Client: The target is a DUF1871 domain-containing protein from Bacillales: MNTAEMNTQLVLLLKKWDPFKVGPNHYDTEIADVIQATHSTEDSKHLAGAIQHIYEFSFEEFIPFIHCEVIAEKLLHIKNQASCSL

The starting antibody Fv, numbered sequentially along each chain, is: VH: QVQLVQSGAEVKETGESLNISCKVSGNVSDRFSPSWVRQMPGNGLEWMGRIQPKFSLINYRPSFQGHVTISADKSTSTAYLQWRSLKASDTAMYYCARFRIGIPPRYINETVDNIWGQGTMVTVSS VL: EIVMTQSPLTLPVTPGAPASISCRSSQSLLNYFGITLLDWYLQKPGQSPQLLIYLASYRASGVPDRFSGSGSGTDFTLKISRVEAEDVGVYYCMQSLDEYDFGQGTRLEIK

This is the structural model for those sequences.
């Protein structure tokens, strides 16, 4: 799986996630930032913290760290599968 | 420079309704989610709730849920605290304030958005 | 909800003397990144609260350097190295890890 295919899978995952129940199409800027963070880290807890910051700062609403961990683990799983295919 | 400007003091009787307001003035940004804070006479500060106006995301302290209504008008950049039927125990100073939500890891933002309105004194007589 | 407990509740101080105010939280205020989500406010008589210290140890803009904050986890301290008459008022700690909770307040008085 090349980088473009990997980013497509990451976007598909994040577009299904609507943590504030405001509609899944309201997160395009945040999704872009999370994809950049996913490429920058291998640690699921650091990625979860980045997701929490990105979404909380943009929406001014608290989000549980555990919910961000679930998403972070899924994102890193996709990234790790792409690495194995290279 | 952002300021929170509250409506004037109120003297009411039990059973009356009341709506007090908090207007954001100055350099208005998309990031505007004011909170309401109660201070009963001779007592400390109590966070009551917060509203994020863009999507009407409202969070109440559980003890205030159902006793007051928090709302906002995005077009006028104004938040509201409302009572349907006032009680004598609602006598207090009410502040609107903006508190920090979220802090980036490894980033300390020197701009701190902890801003308070001037307060609205509400007196409820029986 | 996080219970915030301040001591003392009343603090009489001789002008020029140091003062120390304690705040304890019912749970750690550290987030995953090691940032302490505790702020200190001063409410002077007849005024709105004003921010003194944020994130446990950073002075807000315009706050004199005689004010300092310290602590981590569940135990926090606000210190005033030399109390002045203008420091009279009620001091509150506030957590911002999970919504907001205030301590009961500490009334600083000049004796």
């Amino acid at each position: 799986m090349n980088t473009a295919e990997m980013n497509t899978q990451l976007v598909l995952l994040l577009k299904k996630w609507d943590p504030f129940k405001v509609g899944p199409n309201h997160y395009d800027t945040e999704i872009a930032d999370v994809i950049q963070a996913t490429h920058s880290t291998e640690d699921s807890k650091h990625l979860a913290g980045a997701i929490q910051h990105i979404y909380e700062f943009s929406f001014e609403e608290f989000i549980p760290f555990i919910h961000c961990e679930v998403i972070a683990e899924k994102l890193l799983h996709i990234k790790n599968q792409a690495s194995c295919s290279l | 420079q952002v300021q929170l400007v509250q409506s004037g003091a109120e003297v009411k009787e039990t059973g009356e309704s009341l709506n007090i307001s908090c207007k954001v003035s100055g350099n208005v940004s998309d990031r505007f989610s004011p909170s309401w804070v109660r201070q009963m006479p001779g007592n400390g500060l109590e966070w009551m709730g917060r509203i994020q106006p863009k999507f009407s995301l409202i969070n109440y302290r559980p003890s205030f849920q159902g006793h007051v209504t928090i709302s906002a008008d995005k077009s006028t950049s104004t938040a509201y605290l409302q009572w349907r039927s006032l009680k004598a125990s609602d006598t207090a100073m009410y502040y609107c304030a903006r508190f920090r939500i979220g802090i980036p890891p490894r980033y300390i933002n020197e701009t701190v958005d902890n801003i308070w309105g001037q307060g609205t004194m509400v007196t409820v007589s029986s | 909800e996080i219970v915030m407990t301040q001591s003392p509740l009343t603090l009489p101080v001789t002008p020029g003397a140091p003062a120390s105010i304690s705040c304890r939280s019912s749970q750690s205020l550290l987030n995953y990144f090691g940032i302490t989500l505790l702020d200190w406010y001063l409410q002077k008589p007849g005024q709105s609260p004003q921010l003194l210290i944020y994130l446990a140890s950073y002075r807000a803009s315009g706050v004199p350097d005689r004010f300092s904050g310290s602590g981590s986890g569940t135990d926090f301290t606000l210190k005033i190295s030399r109390v002045e008459a203008e420091d009279v008022g009620v001091y509150y700690c506030m957590q911002s890890l999970d919504e907001y909770d205030f301590g009961q307040g500490t009334r600083l008085e000049i004796k």

Consultant: All structures and changes in binding here come from prediction, not measurement.

Client: What happens with P to R at position 105 of VH and Y to L at position 32 of VL?

Consultant: The design is predicted to bind far more weakly. In the starting design, our reference, VH P105 rests on target H53, and VL Y32 on target K45, H46 and F65. The variant has no reliable pose, and either edit could be responsible.

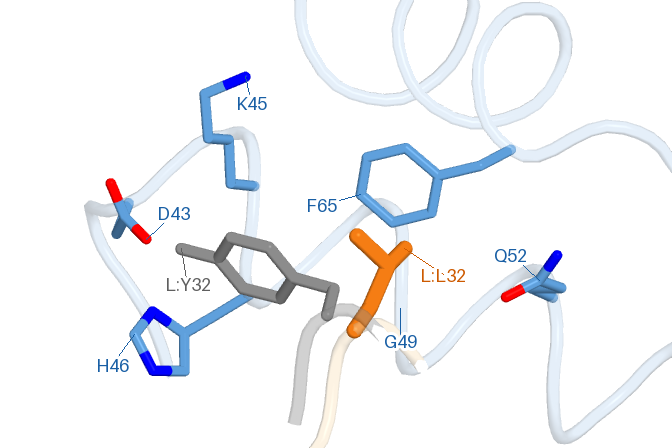
VL Y to L at position 32, overlaid on the reference pose near target K45, H46 and F65, with the old side chain gray, the new orange and the target blue. These views use one predicted model apiece and draw its polar contacts as dashes; the text follows the consensus of the predictions, so the two can differ.

Client: And in VH, F to R at position 32 with P to Y at position 104?

Consultant: That comes out behind in the prediction. VH Y104 keeps the proline's contact with target H53, adds G49 and A50, and hydrogen-bonds to H46. But VH R32 only grazes target E60, where F32 makes a backbone hydrogen bond. The added contacts bring no net benefit.

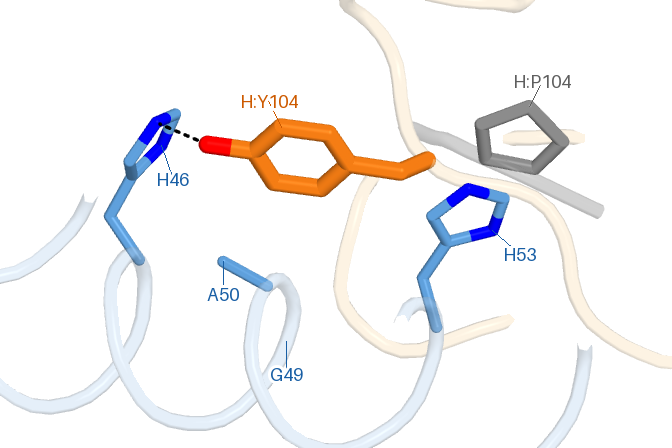
VH P to Y at position 104, beside target H46, G49, A50 and H53.

Client: What about S to N at position 33 of VH?

Consultant: The calculation strongly disfavors it. The serine sits against target E60, hydrogen-bonding through both backbone and side chain. With asparagine no dependable pose emerges, which suggests little room for a larger group.

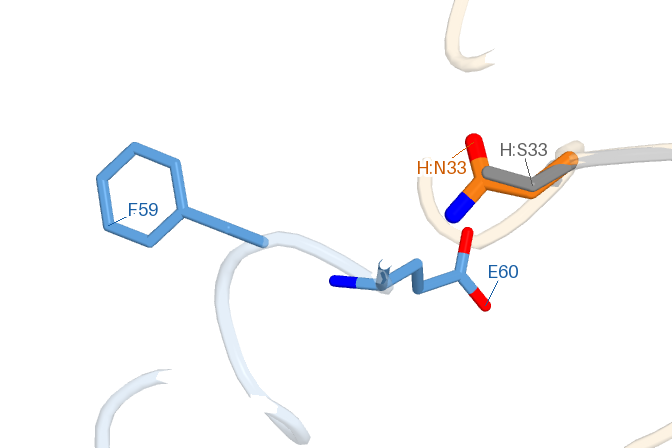
VH S to N at position 33, overlaid on the reference pose near target F59 and E60.

Client: D to E at position 30 of VH?

Consultant: Predicted binding is essentially unchanged. The aspartate has no lasting target contact, and the longer glutamate only brushes target E60. We keep the reference.

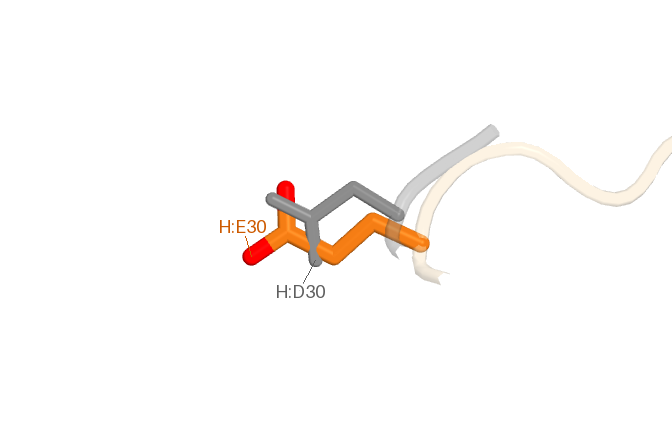
VH D to E at position 30, with no target residue close enough to draw.

Client: How does S to G at position 96 of VL fare?

Consultant: It comes out level in the prediction. Both residues scarcely reach target F62, so the serine side chain seems to contribute little.

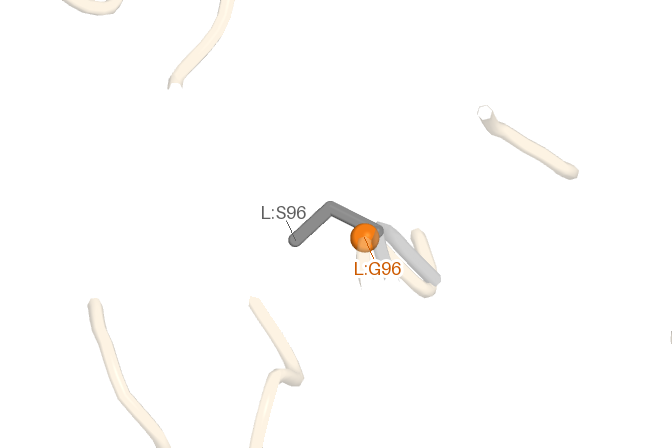
VL S to G at position 96, with no target residue close enough to draw.

Client: Suppose VH takes R to S at position 31 and S to Y at position 33.

Consultant: The pair is computed to be very unfavorable. In the reference, VH R31 forms a salt bridge with target E60 and a hydrogen bond to the F57 backbone. The variant lacks a credible pose, perhaps because it both removes that charge and crowds E60.

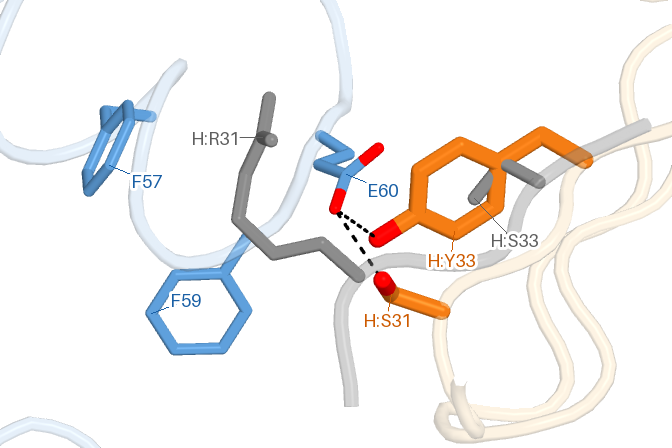
VH R to S at position 31 and S to Y at position 33, near target F57, F59 and E60.

Client: Y to F at position 100 of VL?

Consultant: This design is predicted to bind more tightly and becomes the reference. Either ring lies against target F62, while VH R31 loses its hydrogen bond to target F57. The contacts don't explain the gain, though dropping a hydroxyl may suit the nonpolar neighbor.

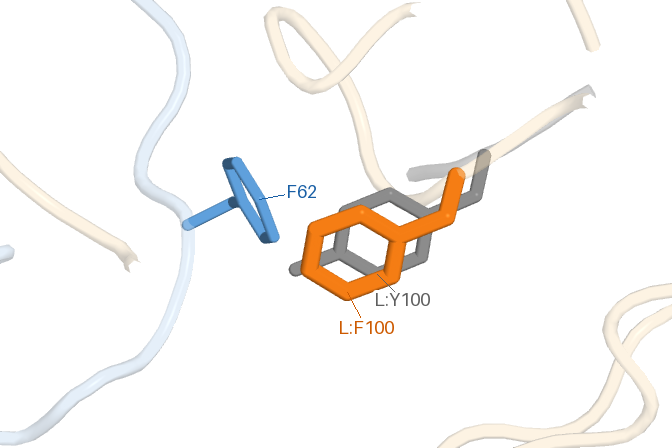
VL Y to F at position 100, beside target F62.

Client: In VH, what of R to H at position 31 with P to N at position 105?

Consultant: The calculation disfavors them. VH R31 lies against target F57, S58 and E60, whereas histidine contacts S58 and F59, hydrogen-bonding to the S58 backbone. VH F32 and S33 each lose a hydrogen bond to target E60. Neither residue at VH 105 keeps a stable contact, although replacing proline could loosen the loop.

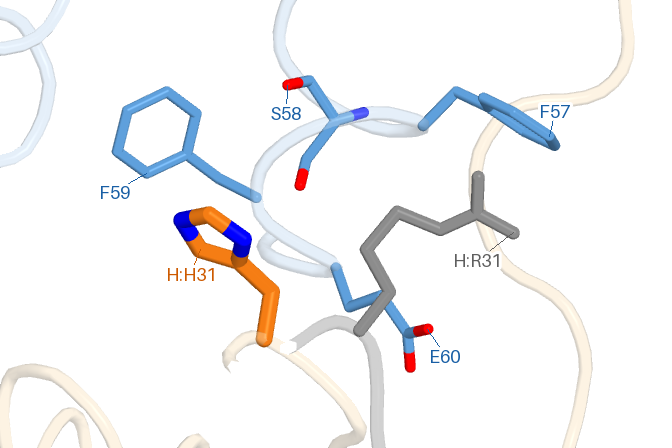
VH R to H at position 31, near target F57, S58, F59 and E60.

Client: D to L at position 98 of VL?

Consultant: The prediction shows no real change, so the reference stays. A faint contact with target F62 disappears. VH R31 shifts from target E60 to a salt bridge with E30, and the same two hydrogen bonds to E60 go, so losing them need not be costly.

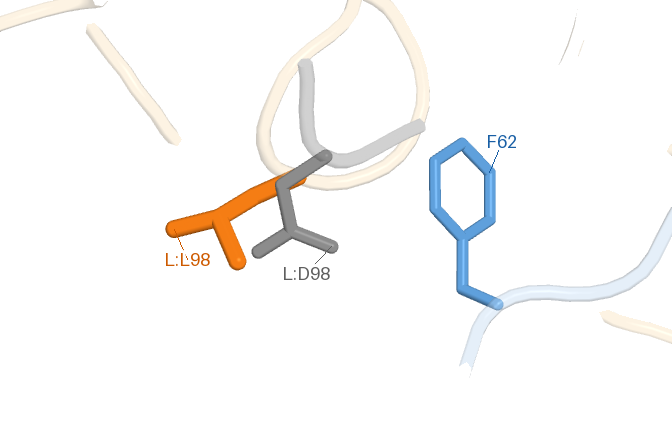
VL D to L at position 98, near target F62.

Client: Take P to K at position 104 of VH and F to P at position 33 of VL.

Consultant: That falls far behind in the prediction. The pose shifts, and VH 104 trades contact with target F57 for a salt bridge to E30. VL F33 covers target H46, G49, A50 and H53, but proline holds none of them. Uncovering that helix plausibly costs more than the bridge returns.

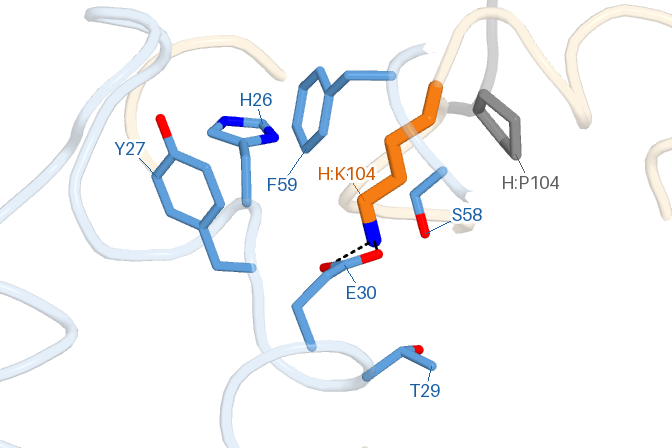
VH P to K at position 104, with the old binder overlaid on the new pose, near target E30, S58 and F59.

Client: What if VH has R to Y at position 50 and I to M at position 101?

Consultant: Binding is predicted to be much weaker. VH R50 pairs with target E61 and hydrogen-bonds to the E60 backbone, while VH I101 nestles against target E60, E61 and F62. The variant has no trustworthy pose. Losing the charge is a likely cause, but the edits aren't separated.

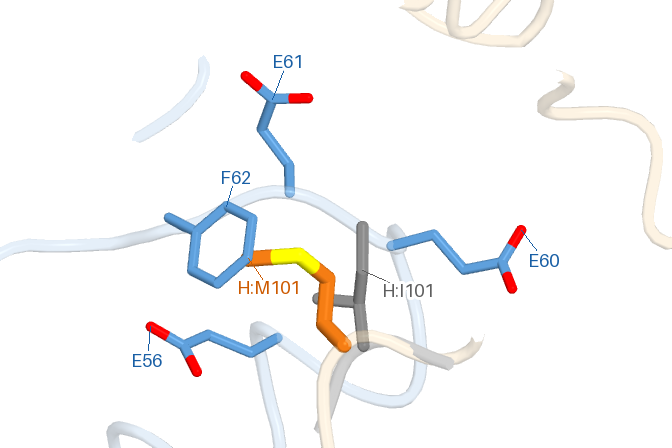
VH I to M at position 101, overlaid on the reference pose near target E60, E61 and F62.

Client: S to R at position 33 of VH, with L to F at position 97 of VL?

Consultant: They are strongly disfavored by the calculation, with no convincing pose. VL L97 hardly meets target F62, whereas VH S33 grips target E60. Arginine complements glutamate in charge but is probably too bulky here, as asparagine and tyrosine seem to be.

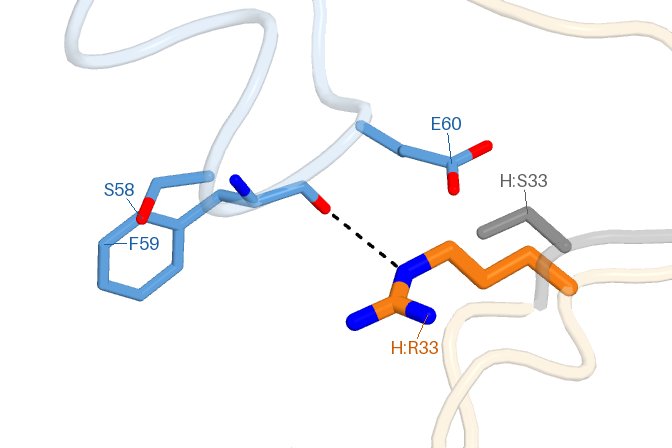
VH S to R at position 33, near target S58, F59 and E60.

Client: And I to Q at position 103 of VH, with Y to E at position 32 of VL?

Consultant: This is computed to be unfavorable. VH 103 still touches target H53 but loses its backbone hydrogen bond there. VL Y32 hydrogen-bonds to target D43 and leans on K45, H46 and F65; glutamate keeps only F65, and D43 may repel it.

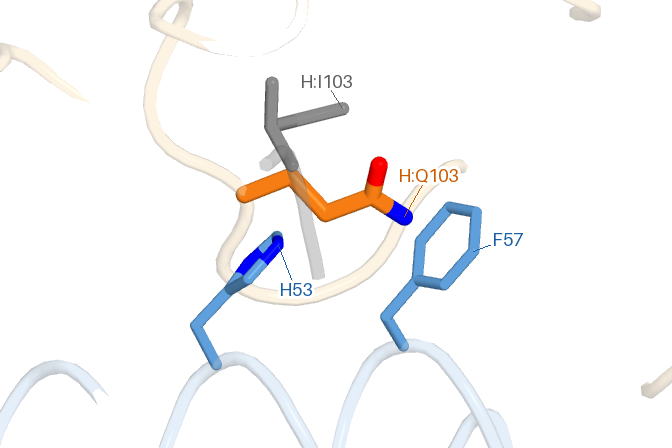
VH I to Q at position 103, near target H53 and F57.

Client: How about I to V at position 101 of VH and S to R at position 96 of VL?

Consultant: The design comes out ahead in the prediction, so both edits enter the reference. Valine keeps isoleucine's contacts with target E60, E61 and F62, and VL 96 still just skims F62. VH R31 turns to target E30 and S58, much as in an earlier design with no gain. A better fit or added charge near the glutamates might help, but neither edit can be credited alone.

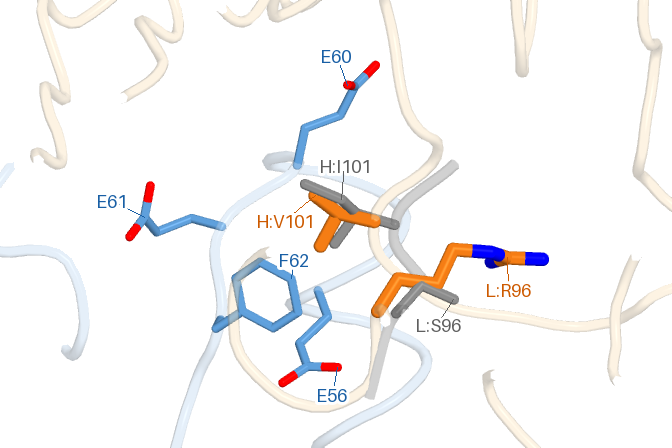
VH I to V at position 101 and VL S to R at position 96, near target E60, E61 and F62.

Client: G to A at position 102 of VH?

Consultant: It is predicted to bind more weakly. Glycine barely reaches target E56, while alanine presses on E56 and F57. The methyl may crowd the helix, or the loop may need glycine's flexibility.

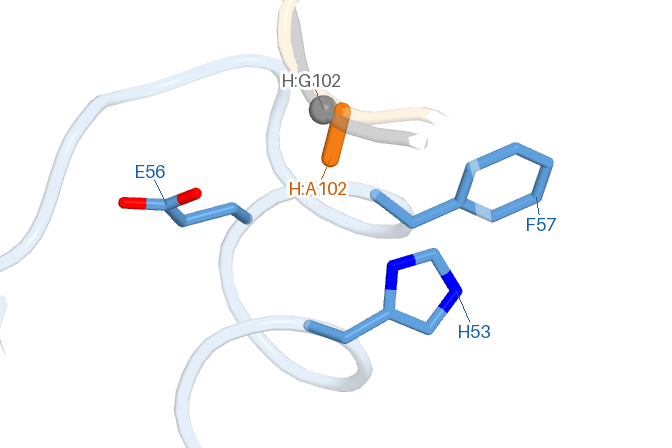
VH G to A at position 102, near target H53, E56 and F57.

Client: And G to A at position 102 of VH together with E to G at position 99 of VL?

Consultant: That too is computed to be unfavorable. Alanine makes the same contacts. VL G99 removes a negative charge near target E61, but it and VH R50 both lose packing against target F62. Relieving the repulsion doesn't rescue the design.

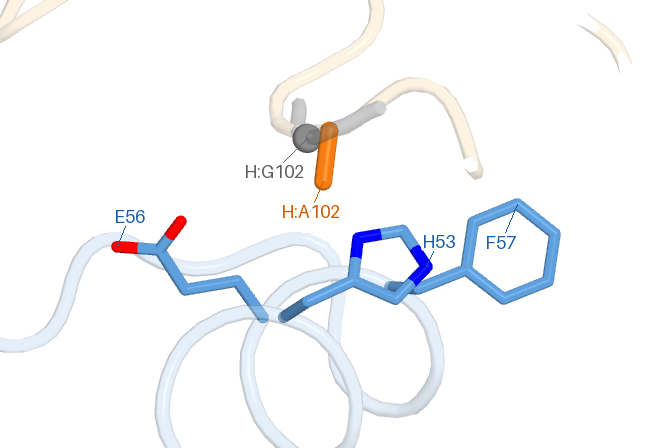
VH G to A at position 102, beside target H53, E56 and F57.

Client: R to K at position 31 of VH, with F to L at position 33 of VL?

Consultant: The calculation finds little difference. Lysine keeps contact with target F59 but gives up the E30 salt bridge and S58 hydrogen bonds. Leucine still covers target G49 and A50, swapping H46 for H53. Both positions appear to tolerate similar chemistry.

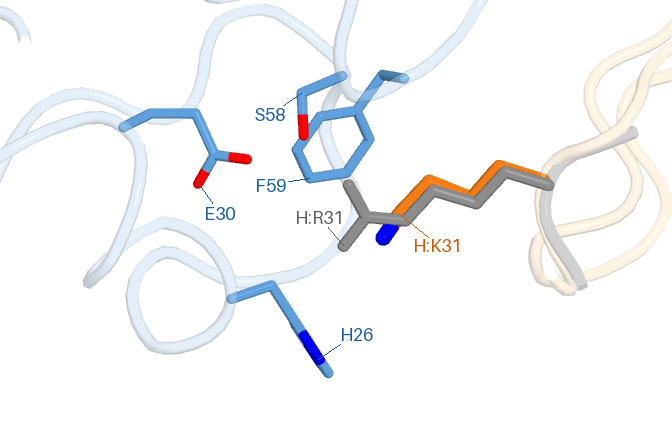
VH R to K at position 31, near target E30, S58 and F59.

Client: Which design is best overall, and what does this target want?

Consultant: The best carries I to V at position 101 of VH and, in VL, S to R at position 96 and Y to F at position 100. It is predicted to bind far more tightly than the start, with moderate confidence in its interface: VH: QVQLVQSGAEVKETGESLNISCKVSGNVSDRFSPSWVRQMPGNGLEWMGRIQPKFSLINYRPSFQGHVTISADKSTSTAYLQWRSLKASDTAMYYCARFRVGIPPRYINETVDNIWGQGTMVTVSS VL: EIVMTQSPLTLPVTPGAPASISCRSSQSLLNYFGITLLDWYLQKPGQSPQLLIYLASYRASGVPDRFSGSGSGTDFTLKISRVEAEDVGVYYCMQRLDEFDFGQGTRLEIK

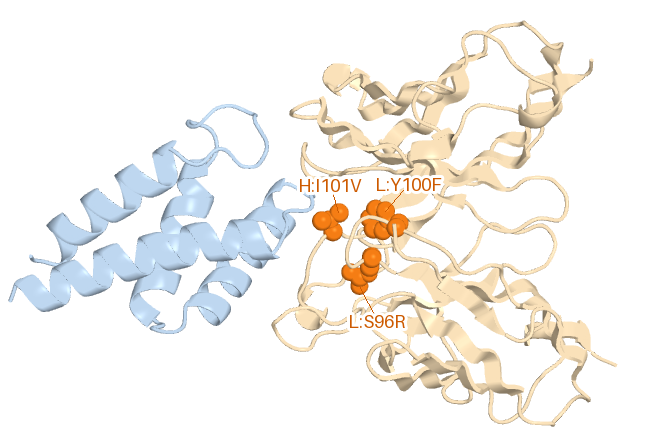
The final complex, target pale blue and binder pale orange, with side chains that differ from the start as orange spheres.

The predictions favor positive charge around the target's acidic loop: VH R98 and R100 at E60, and VH R50 at E61. Target F62 suits nonpolar neighbors, VH V101 and VL F100, while VH F55 and L57 cover target V22. Along the target helix from K45 to H53, the favored designs keep tyrosine at VL 32 and phenylalanine or leucine at VL 33.

The calculation favors leaving VH S33 and G102 small. It also argues against the combinations that strip the VL rings from that helix or replace VH R50, and an added contact or salt bridge alone is no assurance of tighter predicted binding.